# Side-chain swaps in an antibody Fv against a bacterial DUF4258 protein

A lone tyrosine, carried on a helix near the N-terminus, stood out in the arginine-rich binding site of the target, a bacterial DUF4258 domain-containing protein. The binder was an antibody Fv. All structures and outcomes described here were computed, and none came from an assay.

Target sequence: MKVTRYFEATRQRPDRSAIQDEWIQRVVRHPTAEVVQSDGRIRRWAPIVEAEGRYLRVVLLDDGETVHNAFFDRGFTP

Starting Fv: VH: QITLKESGPTLVKPTQTLTLTCTVSGFSLTSYDVHWIRQPPGKALEWLGVIFGGGVTFYNAAFMSRLTITKDNSKNQVVLTMNNMDPVDTATYYCARLNFWIQALDYWGQGTLVTVSS VL: DIQMTQSPSSLSASVGDRVTITCKASQDIGNPVAWYQQKPGKAPKLLIYDTSRRYTGVPDRFSGSGYGTDFTFTISSLQPEDIATYFCQQNDEPPATFGQGTKLEIK

Predicted complex (target, then binder):
């Protein structure tokens, strides 16, 4: 999994340390929602069954494969 | 009780190196990110940089050639070092804690005014 | 870098007025916007996080809204103690940029 330096730093936070790489890859491959940002970065969401159905947001760089950010998005409404 | 306090010199001469210490209490530096922000008199807040709980740093590109942030987790101290100070660097310097659960700076130090003058 | 453009830069209003401050991001941001209050000679205090949620102890006259690039902060009924400068901030990625601030004064 390709990641940014920012992603590596933030995954150690208490709110993000439990997020599995497998869940991130599942969101990348099978999103239930997607938005392309004005800078070309891509936001994808999917619910994570193992995490009580919470929605995981994954932000990809404009290459569509490098993970910049991943966190449970409390503000997302599907 | 969560607190942050900035300490260091209040007067620095041009070209000198500024060293400020943020001393924290009520939380672990291994579990929280600490940011440095400054505010020139009467002007907007400027973000300088961050040190993550794990020790990784990110700096504002405008300052990164002369800015270093370090910490000592056992002493509850975060240290800002800024080389080659100039009168335009006169500002109140703050340290602040990021609350990950809300993605915002929930606790700030009171700030320390640093004047850069001959 | 993500720029946060805040307007107006200053504002004068009467007690009881509804006050609205806007902040515009230079691109769609992936993370929430926060709003801070800074009284003269004091450090900023967090009022709003996650675009619209009030921080603990913040009166309900303070609110926030927004999506994408456009964010709004509102004081529904201005009180004398609300004299301050207000800042928005994005935390999408470093640098964690602030808006330039809105100085609020009471007529």
């Amino acid at each position: 999994m390709k990641v940014t330096r920012y992603f590596e730093a933030t995954r150690q936070r208490p709110d993000r340390s439990a997020i599995q790489d497998e869940w991130i890859q599942r969101v990348v491959r099978h999103p239930t929602a997607e938005v392309v940002q004005s800078d070309g970065r891509i936001r994808r969401w999917a619910p994570i069954v193992e995490a009580e159905g919470r929605y995981l947001r994954v932000v990809l760089l404009d290459d569509g494969e490098t993970v910049h950010n991943a966190f449970f998005d409390r503000g997302f409404t599907p | 009780q969560i607190t942050l306090k900035e300490s260091g010199p209040t007067l620095v001469k041009p070209t000198q190196t500024l060293t400020l210490t943020c001393t924290v209490s009520g939380f672990s530096l291994t579990s929280y990110d600490v940011h440095w922000i400054r505010q020139p008199p009467g002007k907007a807040l400027e973000w300088l940089g961050v040190i993550f709980g794990g020790g990784v740093t990110f700096y504002n590109a405008a300052f990164m050639s002369r800015l270093t942030i370090t910490k000592d987790n056992s002493k509850n101290q975060v240290v800002l070092t800024m080389n080659n100070m100039d009168p335009v660097d006169t500002a109140t310097y703050y340290c602040a804690r990021l609350n990950f659960w809300i993605q915002a700076l929930d606790y700030w130090g009171q700030g320390t005014l640093v004047t850069v003058s001959s | 870098d993500i720029q946060m453009t805040q307007s107006p830069s200053s504002l004068s209003a009467s007690v009881g007025d509804r006050v609205t401050i806007t902040c515009k991001a230079s691109q769609d941001i992936g993370n929430p916007v926060a709003w801070y209050q800074q009284k003269p000679g004091k450090a900023p205090k967090l009022l709003i996080y996650d675009t619209s949620r009030r921080y603990t102890g913040v009166p309900d006259r303070f609110s926030g809204s927004g999506y994408g690039t456009d964010f709004t902060f509102t004081i529904s009924s201005l009180q004398p103690e609300d004299i301050a400068t207000y800042f928005c901030q994005q935390n999408d990625e470093p640098p964690a940029t602030f808006g330039q601030g809105t100085k609020l004064e009471i007529k």

Binder residues are marked HC (heavy chain) or LC (light chain), and unmarked residues belong to the target. Numbering is sequential along each chain and follows no antibody scheme. In each round, a script applied swaps to the best design so far, called the reference.

In the starting model, HC F52, HC V56 and HC F58 lay against the helix bearing R5, Y6, A9 and T10, and LC P94 also rested on Y6. HC F100 and HC W101 covered the loop from R13 to D15. Salt bridges joined HC D33 to R13, LC D50 to R74 and LC E93 to R41.

## Round 1

HC G53Q and LC I29N were together predicted to be beneficial, and both entered the reference. In CDR-H2, the glycine had made no lasting contact, whereas the glutamine grazed Q12 and R13. In CDR-L1, the isoleucine had only brushed R43 and R57, whereas the asparagine formed a backbone hydrogen bond to R57. Elsewhere, HC Q103 gained a hydrogen bond to D15, and LC D92 a salt bridge with R16. Polar side chains may have suited this charged surface, but neither swap could be credited alone.

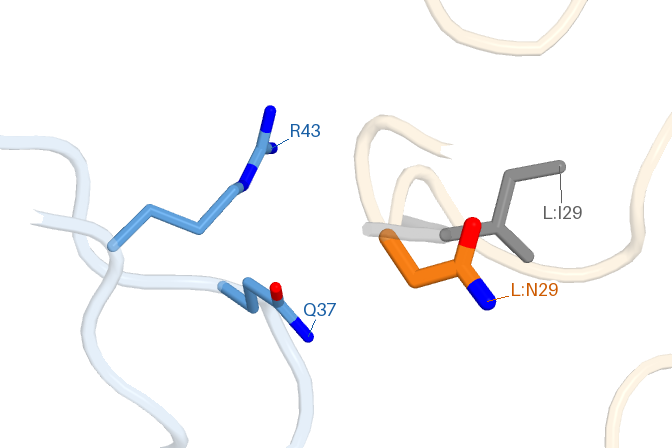
LC I29N near target Q37 and R43, with the old side chain in gray, the new one in orange and target residues in blue. Throughout, dashed lines are the polar contacts of just the one model drawn; the text goes by what most predictions agree on, which may be fewer bonds.

## Round 2

With HC L98S and LC D28Y, predicted affinity decreased, and the reference was retained. HC L98 in CDR-H3 had made a glancing contact with R13, which serine did not maintain. LC D28 in CDR-L1 had held R43 through a salt bridge and a backbone hydrogen bond, while tyrosine merely skimmed it. Loss of that charge pair was a plausible cause, although the smaller HC side chain could also have contributed.

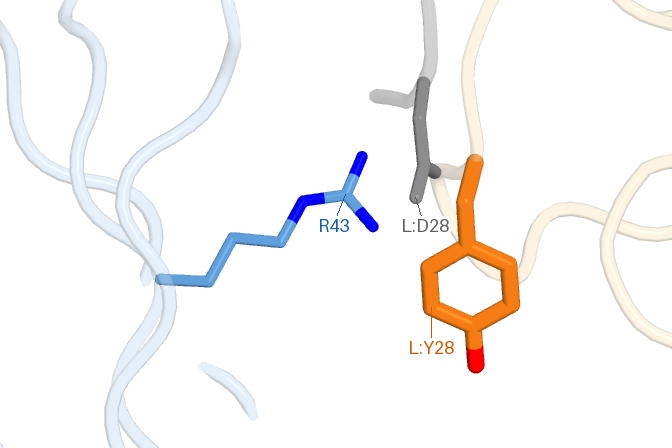
LC D28Y beside target R43.

## Round 3

The combination of HC F100S, LC D28P and LC D92N was predicted to be strongly deleterious and was discarded. In the reference, HC F100 had lain across R13, P14 and D15, and LC D28 had paired with R43. LC D92 in CDR-L3 had made a salt bridge with R16 and a backbone hydrogen bond to Y6. The variant could not be placed reliably on the target, so its contacts were unknown. Removing an aromatic ring and two acids at once probably cost both packing and charge complementarity.

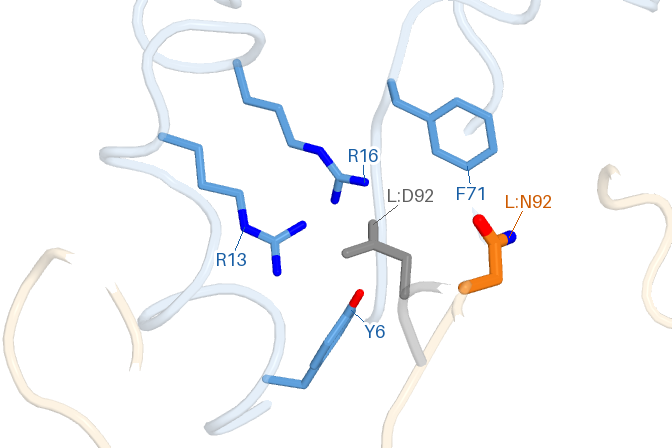
LC D92N, with the variant superposed on the earlier design's pose, among target Y6, R13, R16 and F71.

## Round 4

HC D33W with HC F58L sharply decreased predicted affinity, and neither was kept. HC D33 in CDR-H1 had only a marginal contact with R13 in this reference, while HC F58 in CDR-H2 covered R5, Y6 and A9. No dependable binding geometry emerged for the variant. Tryptophan may have crowded the space near R13, or leucine may have been a poor substitute for a flat ring on the helix.

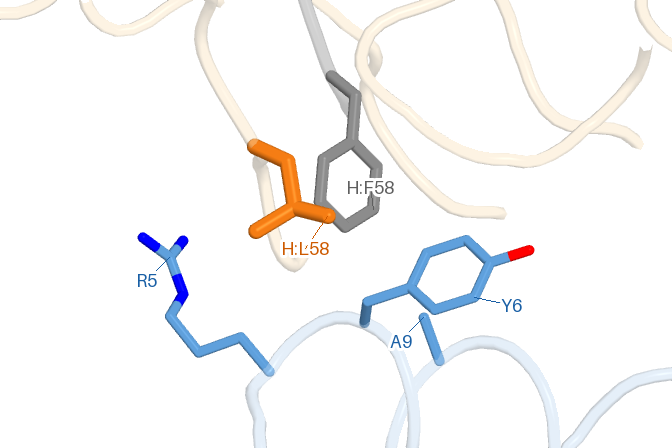
HC F58L with target R5, Y6 and A9.

## Round 5

When HC F100E, HC W101Y and LC N29L were combined, predicted affinity fell steeply, and the reference stood. The two CDR-H3 aromatics had rested on P14 and D15, with HC F100 also reaching R13, and LC N29 had made a backbone hydrogen bond to R57. The new complex was too uncertain for contacts to be assigned. A glutamate would offer P14 little nonpolar surface and might repel D15, but its effect could not be separated from those of the other swaps.

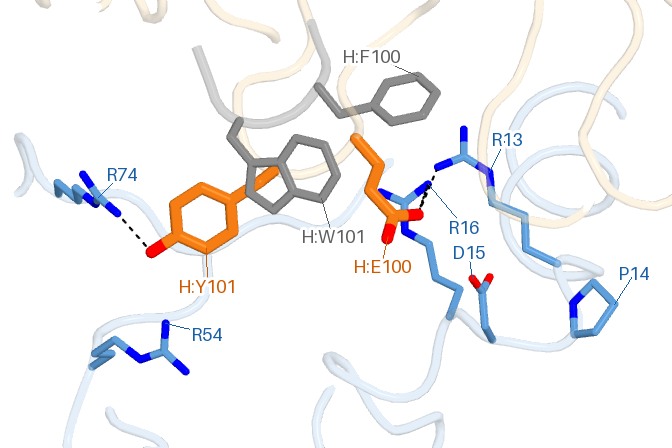
HC F100E and HC W101Y with target R13, P14, D15, R16, R54 and R74.

## Round 6

The pair LC G30D and LC D92G was predicted to be neutral and was not adopted. Where LC G30 had made a backbone hydrogen bond to R57, the aspartate lay against R43 and R57 and formed salt bridges with both, though it also approached the like-charged D73. LC G92 preserved the backbone bond to Y6 but gave up the salt bridge with R16. The links from HC Q103 to D15, LC N29 to R57 and LC D50 to R74 disappeared too. Gains and losses appeared to cancel.

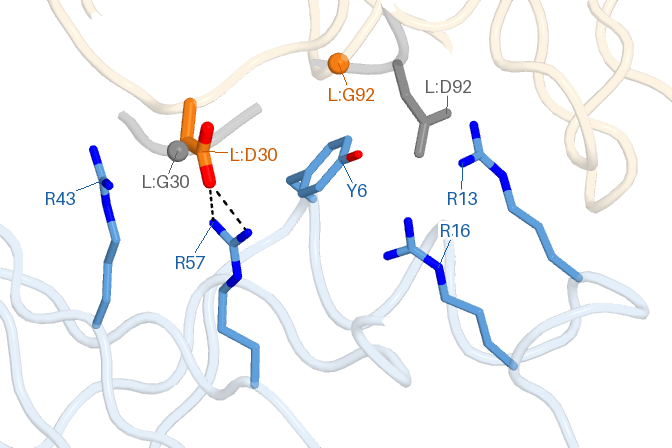
LC G30D and LC D92G with target Y6, R13, R16, R43 and R57.

## Round 7

The single swap HC L105F increased predicted affinity and was carried forward. Neither leucine nor phenylalanine at this CDR-H3 position made a persistent contact with the target. Elsewhere, LC N31 gained a hydrogen bond to R57, and HC Q103 lost its bond to D15. Direct contacts did not explain the improvement. The larger ring may have acted through packing within the Fv, adjusting how the loops were presented.

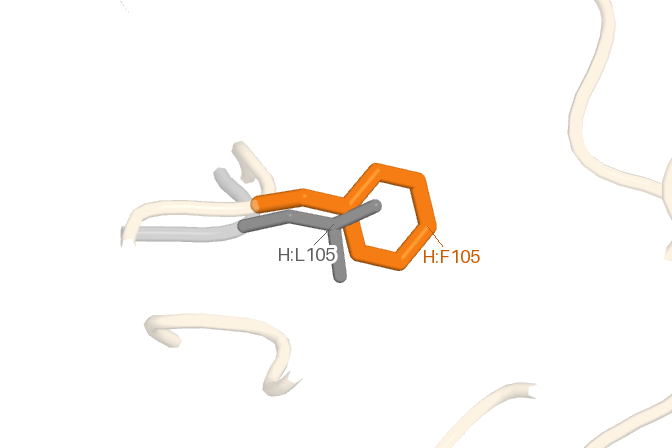
HC L105F, with no target residue near enough to be drawn.

## Round 8

HC L98Y, LC N91E and LC P95Q were predicted to be beneficial as a set, and this variant became the reference. None of the three original residues had been in steady contact with the target. LC E91 in CDR-L3 now formed a hydrogen bond to Y6, HC Y98 lightly touched R13, and LC Q95 remained out of contact.

Other residues shifted too. HC Q53 gained a hydrogen bond to the backbone of Q12. LC E93 exchanged its earlier hydrogen bond and packing with H68 for a backbone bond to H68 and a hydrogen bond to N69. A carboxylate is a good acceptor for a tyrosine hydroxyl, but the contribution of LC E91 was not isolated.

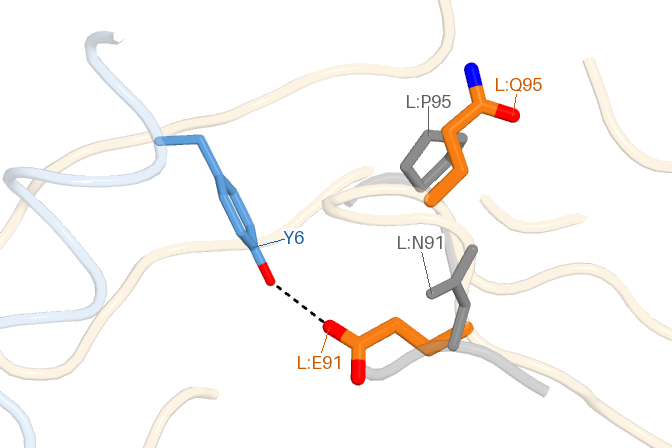
LC N91E and LC P95Q shown with target Y6.

## Round 9

After HC Y98E, HC F100W and LC D92Q, predicted affinity was essentially unchanged, and the swaps were set aside. HC E98 turned a faint contact with R13 into a salt bridge. HC W100 still covered R13 and P14 but no longer D15. LC D92, which by now paired with R41 while lying near the like-charged D39, gave way to a glutamine with a backbone hydrogen bond to R41.

In addition, LC N29 gained a backbone bond to R43, LC R53 came near the similarly charged R74, and HC Q53 lost its bond to Q12. As in round 6, a new salt bridge amid other changes brought no net benefit.

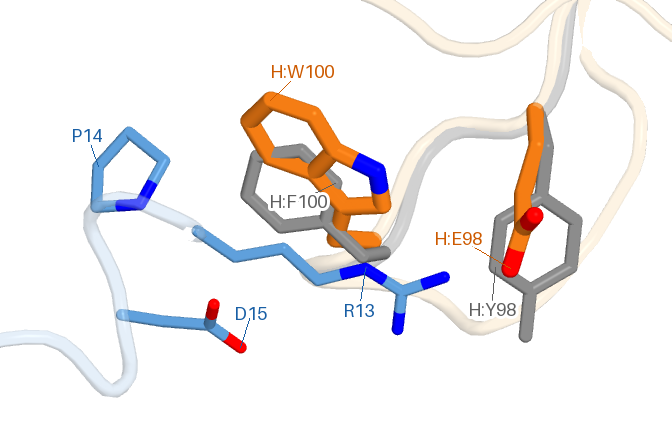
HC F100W and HC Y98E with target R13, P14 and D15.

## Round 10

LC N29F, LC G30A and LC D50S produced a large decrease in predicted affinity and were rejected. Both CDR-L1 positions kept their backbone hydrogen bonds to R57, and LC F29 added one to R43 while leaning on Q37. In CDR-L2, however, serine made no stable contact where LC D50 had paired with R74. Hydrogen bonds from HC Q53 to Q12 and from LC Q27 to D39 were also lost. Removing the acid may have mattered, but the same salt bridge had vanished in round 6 without net harm, so its loss was at best a partial explanation.

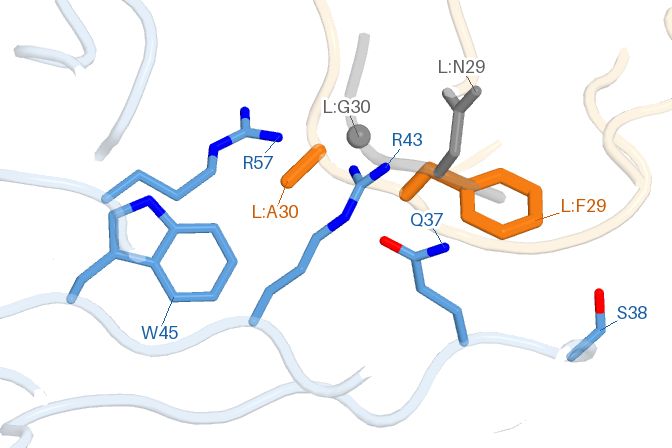
LC N29F and LC G30A among target Q37, S38, R43, W45 and R57.

## Round 11

Introducing HC F52D with LC N29G was predicted to be highly deleterious, so the reference was unchanged. HC F52 had pressed against Y6, A9 and T10, whereas the aspartate scarcely reached A9. LC G29 retained the backbone hydrogen bond to R57. The contacts pointed to the HC swap, since a short, charged side chain cannot cover a helix face as a phenyl ring does. Added flexibility from the glycine could not be excluded.

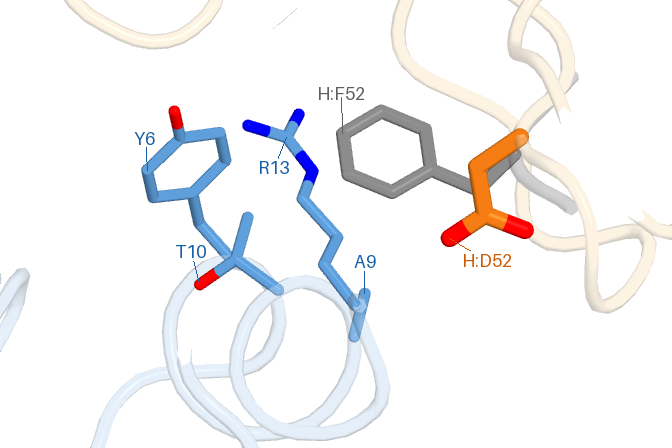
HC F52D with target Y6, A9, T10 and R13.

## Round 12

On its own, LC D92S was predicted to be neutral, and the aspartate was kept. Serine replaced the salt bridge to R41 with a backbone hydrogen bond and removed the negative charge near D39. An attraction and a repulsion were probably lost together. This agreed with the neutral variants carrying glycine or glutamine here, and suggested that the decline in round 3 owed more to the other two swaps.

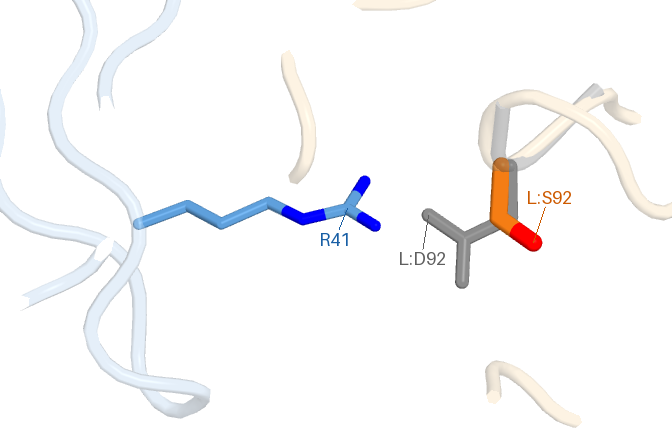
LC D92S beside target R41.

## Round 13

LC D50E left predicted affinity about the same and was not carried forward. Aspartate and glutamate each formed a salt bridge with R74. The long, flexible arginine presumably accommodated the extra methylene group.

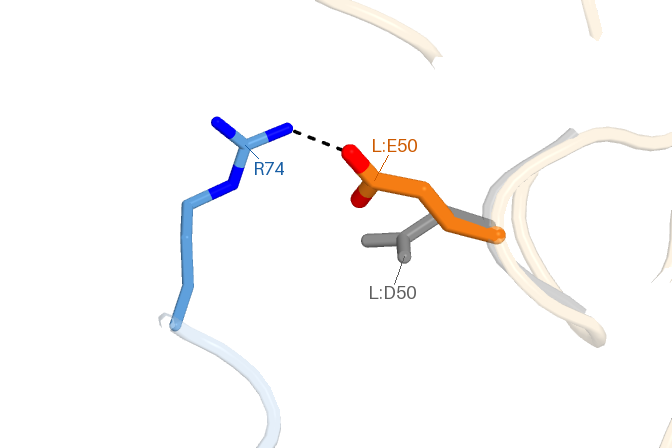
LC D50E beside target R74.

## Round 14

HC F58D was predicted to be deleterious, and the phenylalanine stayed. Its ring had spanned R5, Y6 and A9, whereas the aspartate had no consistent target contact, even with the positively charged R5. This single swap suggested that the position contributed through broad nonpolar packing, which an opposite charge could not replace.

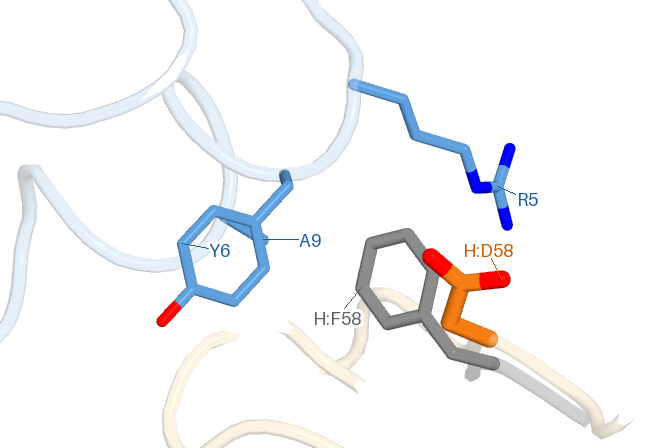
HC F58D with target R5, Y6 and A9.

## Round 15

Pairing the reversion HC Q53G with LC E91Y decreased predicted affinity, and both were dropped. Glycine lost the glutamine's hydrogen bond to the Q12 backbone and its packing against R13. LC Y91 only grazed Y6, to which the glutamate had been hydrogen bonded. LC E93 also lost its salt bridge with R41, and LC R53 approached the like-charged R74. The loss of polar contacts probably accounted for the decline, though each swap's share was unresolved.

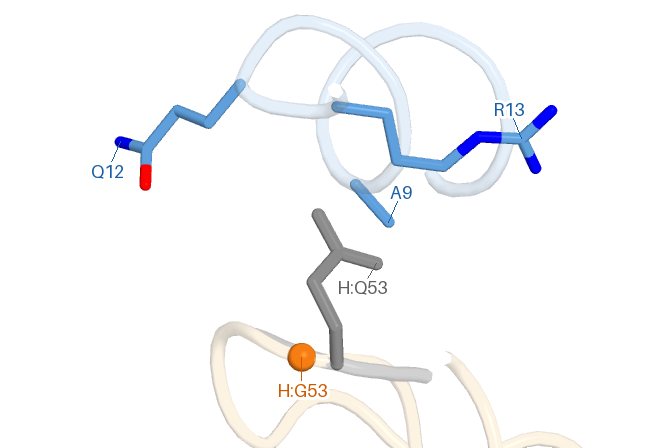
HC Q53G with target A9, Q12 and R13.

## Round 16

With HC F58K, predicted affinity decreased greatly, and the swap was discarded. Lysine maintained none of the ring's contacts with R5, Y6 and A9, and neighbouring HC T57 lost its backbone hydrogen bond to R5. Charges of both signs had thus fared poorly here. The larger penalty for lysine may have reflected repulsion from R5 on top of the lost packing.

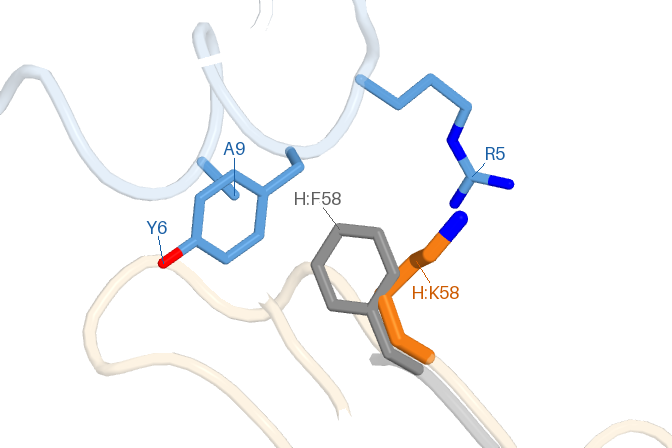
HC F58K with target R5, Y6 and A9.

## Round 17

HC Q53V and HC Y98F were jointly predicted to be neutral, and the reference was retained. Valine rested against Q12, replacing the glutamine's hydrogen bond to that residue's backbone and its contact with R13. HC F98 lacked the tyrosine's slight touch on R13. Nonpolar contact may have compensated for the lost bond, and the tyrosine hydroxyl appeared dispensable in this combination.

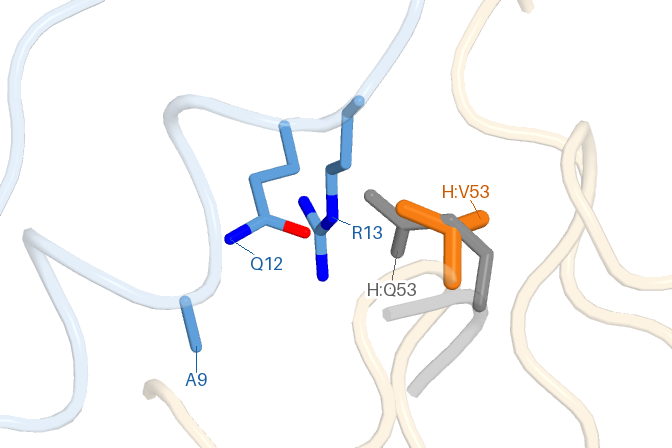
HC Q53V with target A9, Q12 and R13.

## Final design

The best design was the reference established in round 8. It carried HC G53Q, HC L98Y, HC L105F, LC I29N, LC N91E and LC P95Q. Its predicted affinity was far higher than that of the starting Fv, and its interface was modelled with confidence.

Final Fv: VH: QITLKESGPTLVKPTQTLTLTCTVSGFSLTSYDVHWIRQPPGKALEWLGVIFQGGVTFYNAAFMSRLTITKDNSKNQVVLTMNNMDPVDTATYYCARYNFWIQAFDYWGQGTLVTVSS VL: DIQMTQSPSSLSASVGDRVTITCKASQDNGNPVAWYQQKPGKAPKLLIYDTSRRYTGVPDRFSGSGYGTDFTFTISSLQPEDIATYFCQQEDEPQATFGQGTKLEIK

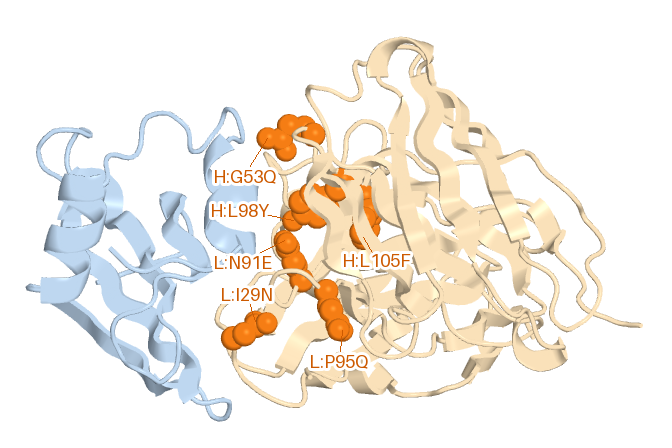
The whole final complex, with the target in pale blue, the binder in pale orange and side chains that differ from the start as orange spheres.

## What the predictions favored

The predictions favored aromatic rings on two patches of the target: HC F52 and HC F58 on the helix around Y6 and A9, and HC F100 and HC W101 on the loop around P14. Every variant with a charged or small polar residue at HC 52, HC 58 or HC 100 lost predicted affinity, although only HC 58 was tested alone.

Around these patches, the models favored acids facing arginines: HC D33 with R13, LC D28 with R43, LC E93 with R41, and either aspartate or glutamate at LC 50 with R74. Hydrogen bonds completed the interface, notably from LC 29–31 to R57 and from LC E91 to Y6. HC 53 accepted glutamine or valine against Q12, and LC 92 tolerated several uncharged residues. Away from direct contact, phenylalanine was preferred to leucine at HC 105.

Variants with new salt bridges gained nothing when other contacts were lost in exchange. The changes to avoid, according to the predictions, were combinations that removed the acids facing R43 or R74 and, most clearly, replacement of the contacting aromatic rings with charged side chains.